Substitutions in a nanobody against a FAS1-like dehydratase domain

Target, a FAS1-like dehydratase domain-containing protein from Propionibacteriales: MPITAEHVGRRYPDTPEYVVSRAKIAEFAAALGDDNPAYAGDHPIAPPTFAAVIAAQAWGALFSDAELGLALNRIIHGEQNFTFHRPLTDGDAVISRLTIEKVRNRGQMDWITVLVDLTVDGQTVCESRSTLMHTREASHD

Starting nanobody: QVQLQESGGGLVQAGGSLRLSCAASGSHIFFNLVGWYRQAPGKQREFVAISFLSETKYAGSVKGRFTISRDNAKNTVYLQMNSLEPEDTAVYYCNVLTIYDSYWGQGTQVTVSA

Backbone model:
Amino acid sequence: MPITAEHVGRRYPDTPEYVVSRAKIAEFAAALGDDNPAYAGDHPIAPPTFAAVIAAQAWGALFSDAELGLALNRIIHGEQNFTFHRPLTDGDAVISRLTIEKVRNRGQMDWITVLVDLTVDGQTVCESRSTLMHTREASHD
Amino acid sequence: QVQLQESGGGLVQAGGSLRLSCAASGSHIFFNLVGWYRQAPGKQREFVAISFLSETKYAGSVKGRFTISRDNAKNTVYLQMNSLEPEDTAVYYCNVLTIYDSYWGQGTQVTVSA
């Protein structure tokens, strides 16, 4: 059954808690080739895109939802946006929750906006919004 | 838990092109930071390119010549290398970075002759 506008607002369970570490911040910054001193030292902040790596934990539930007909091998990531209330820092214990925020169907294509809310101690630190383009399977059931 | 296998290396003359592949198994890599790194004899491993969602980034020495891309259907990442120079000679490694672990392939040799 394909994803439609009827699925807008569908919310998935919280992820397991992920504790941000300075070691992982450093590893991620090095992988980006970004030597910004804010990512190092006694109280490092994470690069903004680190939020997407954390949020990735939440996307599994979306693709496991048999009612949506989504397949990872038919997905293209489009736009990525982050809204930060503050930077992620060493020691943050992050819980994420995915919501389907928007769905648009055009022919065999589905355009989906996914919101992942990253929380620490019940308070939102970052909202990660991803736009996905999904191509439906050619042979229909 | 992710296993990576690089391929596509070989001997090529300066000015030539190669396309490297990194086939992933064990998990889909769509939501992971994927990168290419290289290590020349006697040198430290250095960053070449990364791909994460819709973002890409390149080392200055390869920008404009190399292109990272993905094929999600094949769970595979590519590095298209154009205008190769002898200084590009190295073992090229694929890397997948998750929030918990970093995974590396065994590498593929690229040799660029003058």

The site is largely helical. One target stretch presents Lys24, Glu27, Phe28, Ala31 and Leu32, and a mostly nonpolar one runs from Thr49 to Phe63. Strand residues, including Tyr18, His77 and Gln80, and a loop bearing Leu72 complete it. Numbering is sequential along each chain and follows no antibody scheme. All structures and effects on binding are computed, not measured.

Variant 1. L97V/S102D alters CDR3, where Leu97 rests against target Glu27 and Phe28, and Ser102 grazes Glu27. With these substitutions, affinity for the target is predicted to fall sharply. The model cannot place the variant reliably, so its contacts are unknown. Valine may be too short, or aspartate may repel Glu27. The starting design remains the parent.

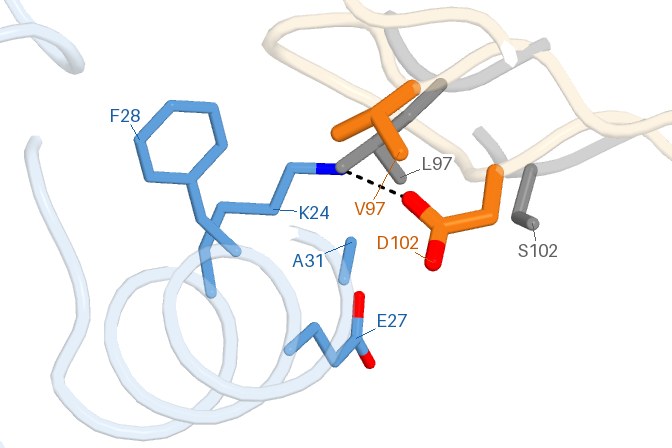
L97V/S102D near target Lys24, Glu27 and Phe28, with old side chains in gray, new ones in orange and target residues in blue. Here and below, any dashes link polar atoms that lie close in one sampled model; only those that persist from model to model count as bonds in the text.

Variant 2. L53R/I99E replaces CDR2 Leu53, which touches target His77 and Gln80, and CDR3 Ile99, which sits among target Tyr18, Val53, Ile54 and Gln57. The prediction: a much worse binder. No dependable pose emerges, plausibly because charges are costly to bury where aliphatic side chains lay, though either substitution could be responsible. Both are dropped.

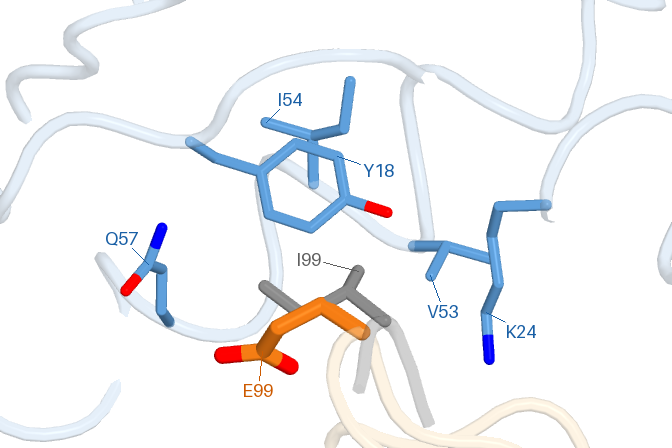
I99E beside target Tyr18, Val53, Ile54 and Gln57.

Variant 3. F31M changes a CDR1 residue lying against target Ala56, Trp59 and Phe63. This variant's predicted affinity rises above the parent's. Met31 keeps Ala56 and Trp59 and reaches target His77. Binder Phe30 trades target Ile75 for Phe63, while binder Leu53 gains target Ala52 and Phe82. A flexible side chain may let the neighboring loops settle more closely than the ring allows. F31M is carried forward.

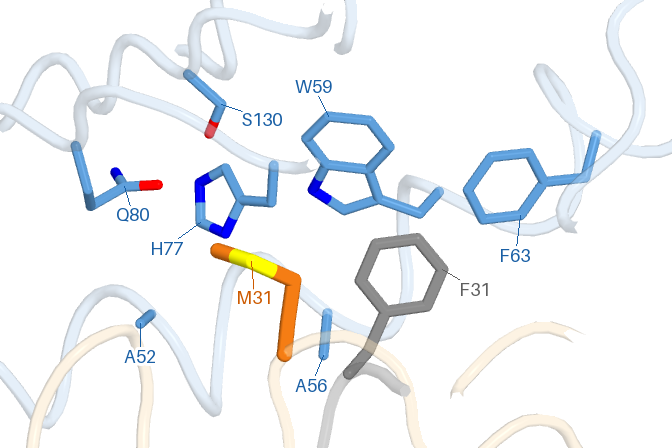
F31M among target Ala56, Trp59, Phe63 and His77.

Variant 4. I50W/D101G replaces CDR2 Ile50, in contact with target Leu32, and CDR3 Asp101, which only brushes target Lys24. According to the prediction, the pair makes the binder better at holding the target. Trp50 keeps the Leu32 contact and adds a hydrogen bond to its backbone. Gly101 stays marginal, and binder His28 now meets target Ala56. The indole's bond is a plausible source of the gain, but glycine may also ease the loop's conformation. Both substitutions enter the parent.

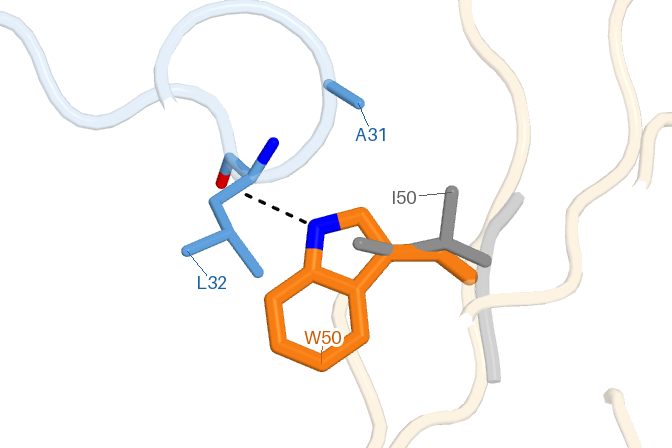
I50W next to target Ala31 and Leu32.

Variant 5. H28M/L97N replaces CDR1 His28, against target Ala56, and CDR3 Leu97, against target Glu27 and Phe28. The pair improves modelled binding. Met28 lies on target Trp59, Asn97 hydrogen-bonds to target Lys24 and Glu27, and the backbone of binder Ile99 recovers a bond to target Tyr18 seen in the starting design. Each side chain seems matched to its surroundings, a thioether on an aromatic ring and an amide beside charged groups, although their contributions are not separated. This variant becomes the parent.

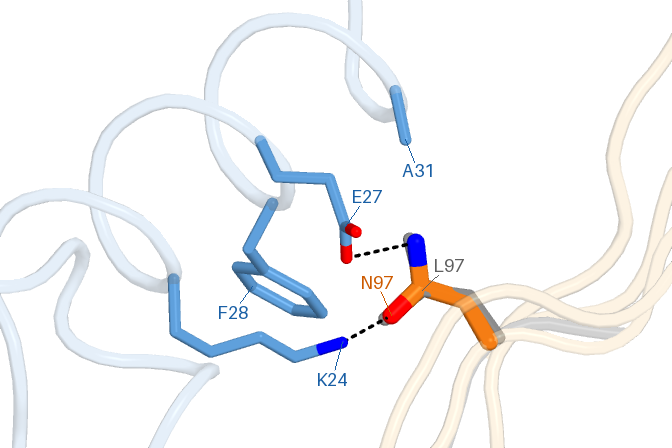
L97N with target Lys24, Glu27, Phe28 and Ala31.

Variant 6. F30L removes a CDR1 ring that now contacts target Trp59, Phe63 and Leu72. With leucine here, affinity is expected to decrease. Leu30 retains Trp59 and Phe63 but exchanges Leu72 for target His77. Binder framework residue Ala73 also loses Leu72, though Met28 picks it up. The aromatic patch probably suits a broad ring better than a smaller, branched side chain. Phe30 stays.

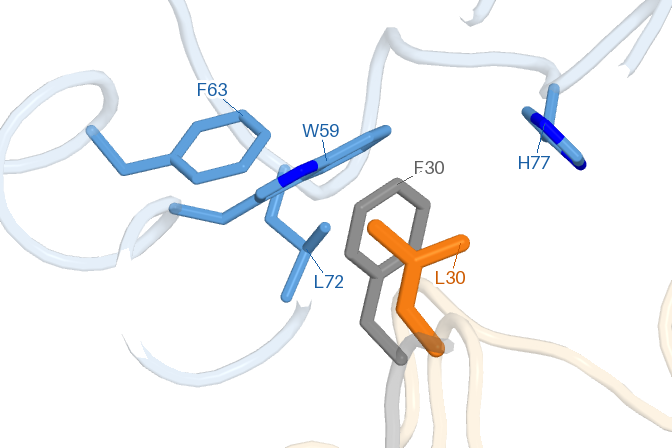
F30L among target Trp59, Phe63, Leu72 and His77.

Variant 7. Y100S/G101K alters CDR3, where Tyr100 hydrogen-bonds to target Gln57 and Gly101 skims target Lys24 and Glu27. The variant's computed affinity sinks below the parent's. Neither new residue makes more than glancing contact, the Gln57 bond disappears, and binder Asn97 loses its bond to Glu27. A lysine close to target Lys24 may disturb this polar cluster, but the serine could contribute too. The parent is unchanged.

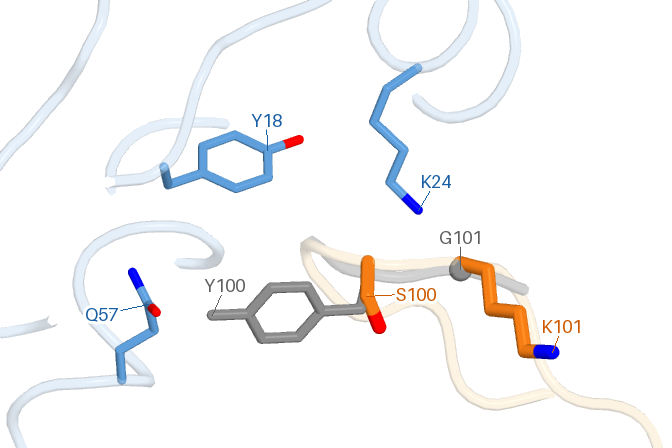
Y100S/G101K near target Tyr18, Lys24 and Gln57.

Variant 8. M28D changes the CDR1 methionine that leans on target Trp59. According to the prediction, it leaves the binder worse at holding the target. Asp28 finds no lasting partner, and new hydrogen bonds from binder Ser54 to target His77 apparently do not compensate. A short carboxylate likely prefers water to the tryptophan surface, so this points to a real role for Met28, which is kept.

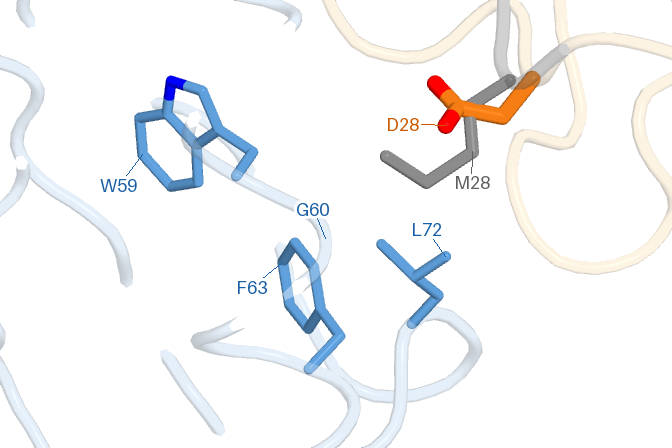
M28D beside target Trp59, Gly60, Phe63 and Leu72.

Variant 9. L33K replaces the CDR1 leucine nestled against target Phe28, Ala31 and Leu32. The substitution greatly weakens predicted binding. The complex is too uncertain to read for contacts, but these nonpolar target side chains offer nothing to balance a buried charge, which is the likely difficulty. Leu33 is retained.

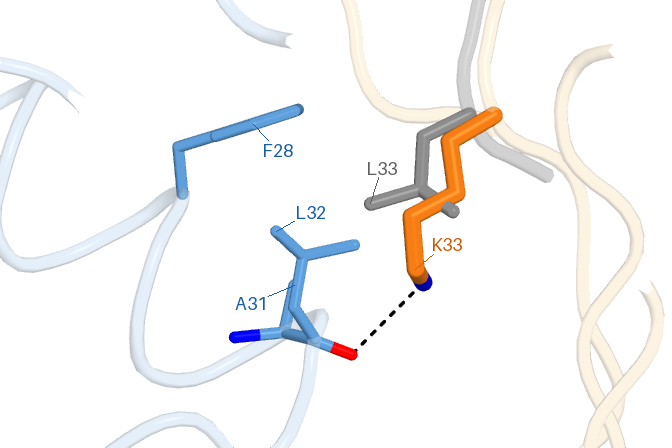
L33K with target Phe28, Ala31 and Leu32.

Variant 10. F52K/K57R alters CDR2, where Phe52 fits among target Phe28, Thr49, Ala52 and Val53, and Lys57 hydrogen-bonds to the backbone of target Leu32. With both substitutions, affinity is expected to drop steeply. The model finds no convincing placement. Exchanging a ring for a charge in a hydrophobic pocket seems more disruptive than exchanging two basic residues, though this pair alone cannot show it. Neither is kept.

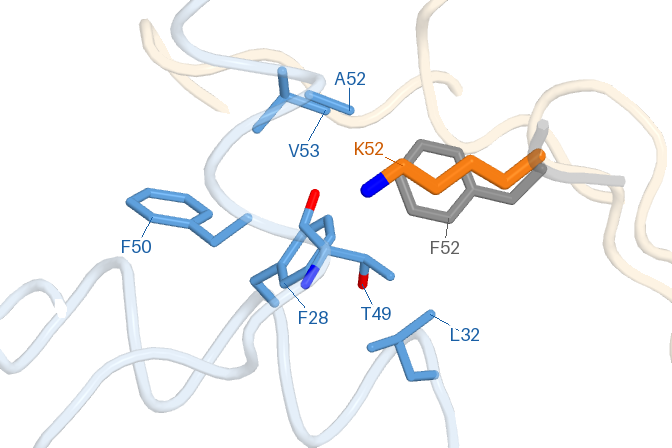
F52K, overlaid on the parent's pose, among target Phe28, Thr49, Ala52 and Val53.

Variant 11. N32I/L33G replaces CDR1 Asn32, in faint contact with target Val53 and Ala56, and Leu33, which covers target Phe28, Ala31 and Leu32. The computed result: a far worse binder. There is no trustworthy pose to inspect. Glycine, like lysine before it, probably forfeits the leucine's hydrophobic fit, and isoleucine may add crowding next door. The parent stands.

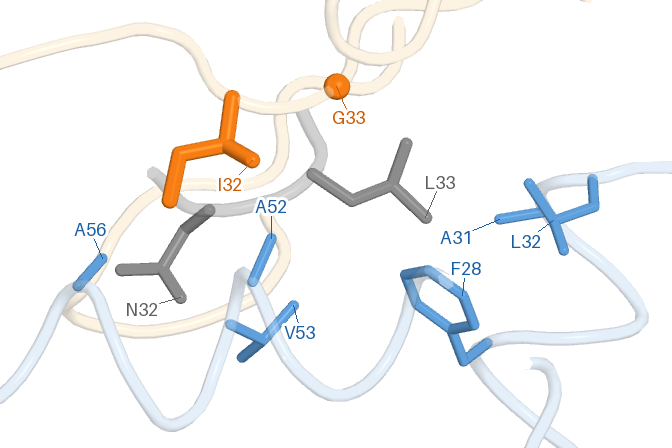
N32I/L33G near target Phe28, Leu32, Val53 and Ala56.

Variant 12. K57R/Y100L changes two hydrogen-bonding binder residues: Lys57, bonded to the backbone of target Leu32, and Tyr100, bonded to target Gln57. The variant's predicted affinity stays about level with the parent's. Arg57 only grazes Leu32, Leu100 has no persistent contact, and binder Ile99 loses its backbone bond to target Tyr18. These bonds appear to add little, perhaps because water can replace them. The parent is retained.

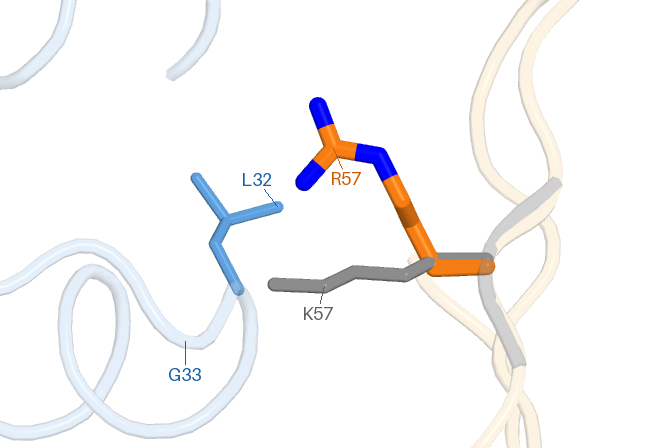
K57R beside target Leu32 and Gly33.

Variant 13. M31Y/Y100L again replaces the tyrosine bonded to target Gln57, along with Met31, which in the parent touches target Ala52, Ala56 and Trp59. According to the prediction, the binder becomes much worse at holding the target. Tyr31 keeps Trp59 and hydrogen-bonds to target His77 and Ser130, but leaves both alanines. Binder Met28 comes off Trp59, and Lys57 and Ile99 lose their hydrogen bonds. Since Y100L is tolerated in variant 12, the ring at position 31 is the likelier cause, perhaps by displacing its neighbors. Both substitutions are dropped.

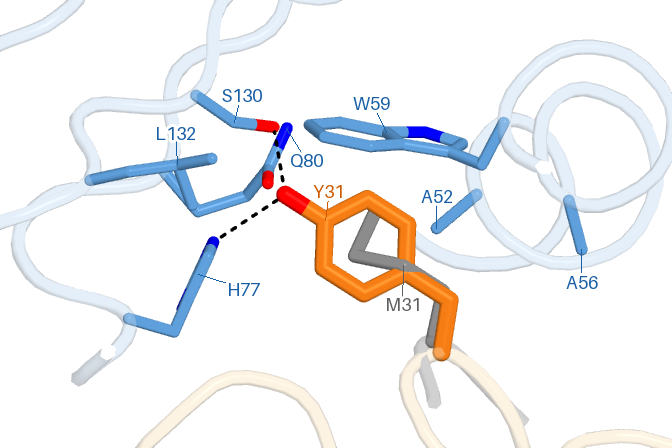
M31Y among target Ala52, Ala56, Trp59, His77 and Ser130.

Variant 14. M31F/W50Y restores the original phenylalanine where Met31 meets target Ala52, Ala56 and Trp59, and replaces Trp50, which touches and hydrogen-bonds to target Leu32. The pair strongly weakens modelled binding. Phe31 contacts target Trp59 and His77 but neither alanine, and binder Met28 again loses Trp59. Tyr50 touches Leu32 without the backbone bond. Both changes plausibly cost something, and neither is adopted.

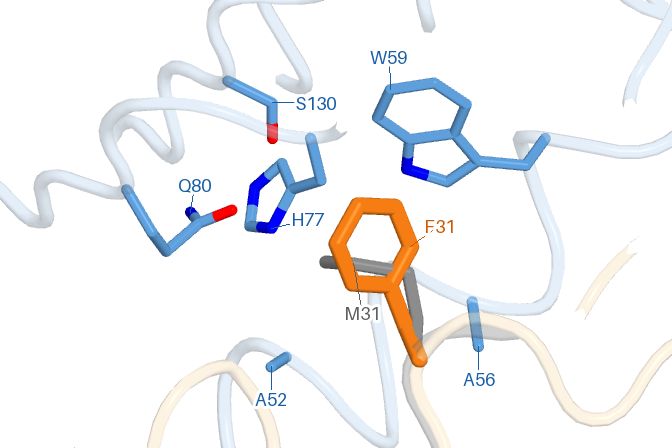
M31F with target Ala52, Ala56, Trp59 and His77.

Variant 15. M31W/F52Y enlarges Met31, against target Ala52, Ala56 and Trp59, and Phe52, enclosed by target Phe28, Thr49, Ala52 and Val53. With this pair, affinity is predicted to decrease greatly. Trp31 keeps Ala56 and Trp59. Tyr52 hydrogen-bonds to the Thr49 backbone but loses the rest of its pocket. Binder Leu53 also leaves target Phe82, and Lys57 loses its bond to target Leu32. The added bulk and hydroxyl may push CDR1 and CDR2 out of their seats. The parent stays.

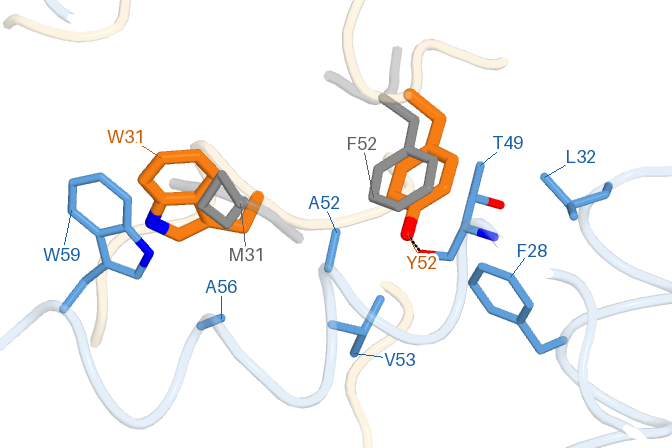
M31W/F52Y among target Phe28, Thr49, Ala52, Ala56 and Trp59.

The best design overall is variant 5, carrying H28M/F31M/I50W/L97N/D101G. It is predicted to bind far better than the starting nanobody, and its interface is modelled with confidence.

Final sequence: QVQLQESGGGLVQAGGSLRLSCAASGSMIFMNLVGWYRQAPGKQREFVAWSFLSETKYAGSVKGRFTISRDNAKNTVYLQMNSLEPEDTAVYYCNVNTIYGSYWGQGTQVTVSA

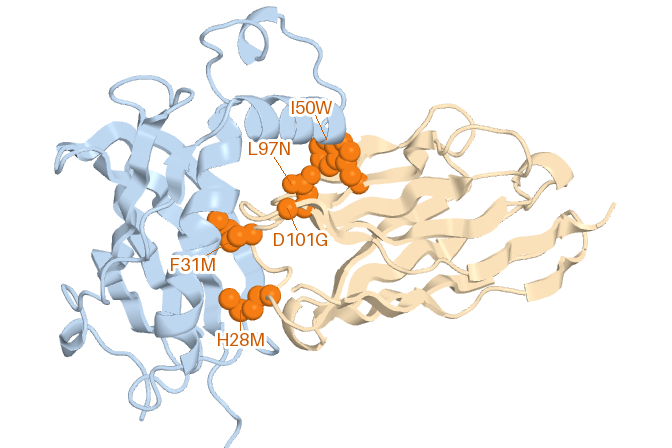
The final complex, with the target in pale blue, the binder in pale orange and side chains that differ from the start as orange spheres.

The predictions favor a hydrophobic center with polar partners at its edge. Binder Leu33 and Phe52 cover the nonpolar surface around target Phe28, Leu53 reaches target Ala52 and Phe82, and Ile99 lies by target Tyr18 and Ile54. Around target Trp59, the preferred arrangement is methionine at binder position 28, phenylalanine at 30 and a flexible methionine at 31. Binder Trp50, bonded to the target Leu32 backbone, and Asn97, bonded to target Lys24 and Glu27, are also favored, though each arrives with a second substitution. Binder positions 57 and 100 appear more forgiving. The predictions argue against charges on the nonpolar patches, smaller side chains at binder positions 30 and 33, rings at 31, and new hydrogen bonds that come at the expense of close hydrophobic contact.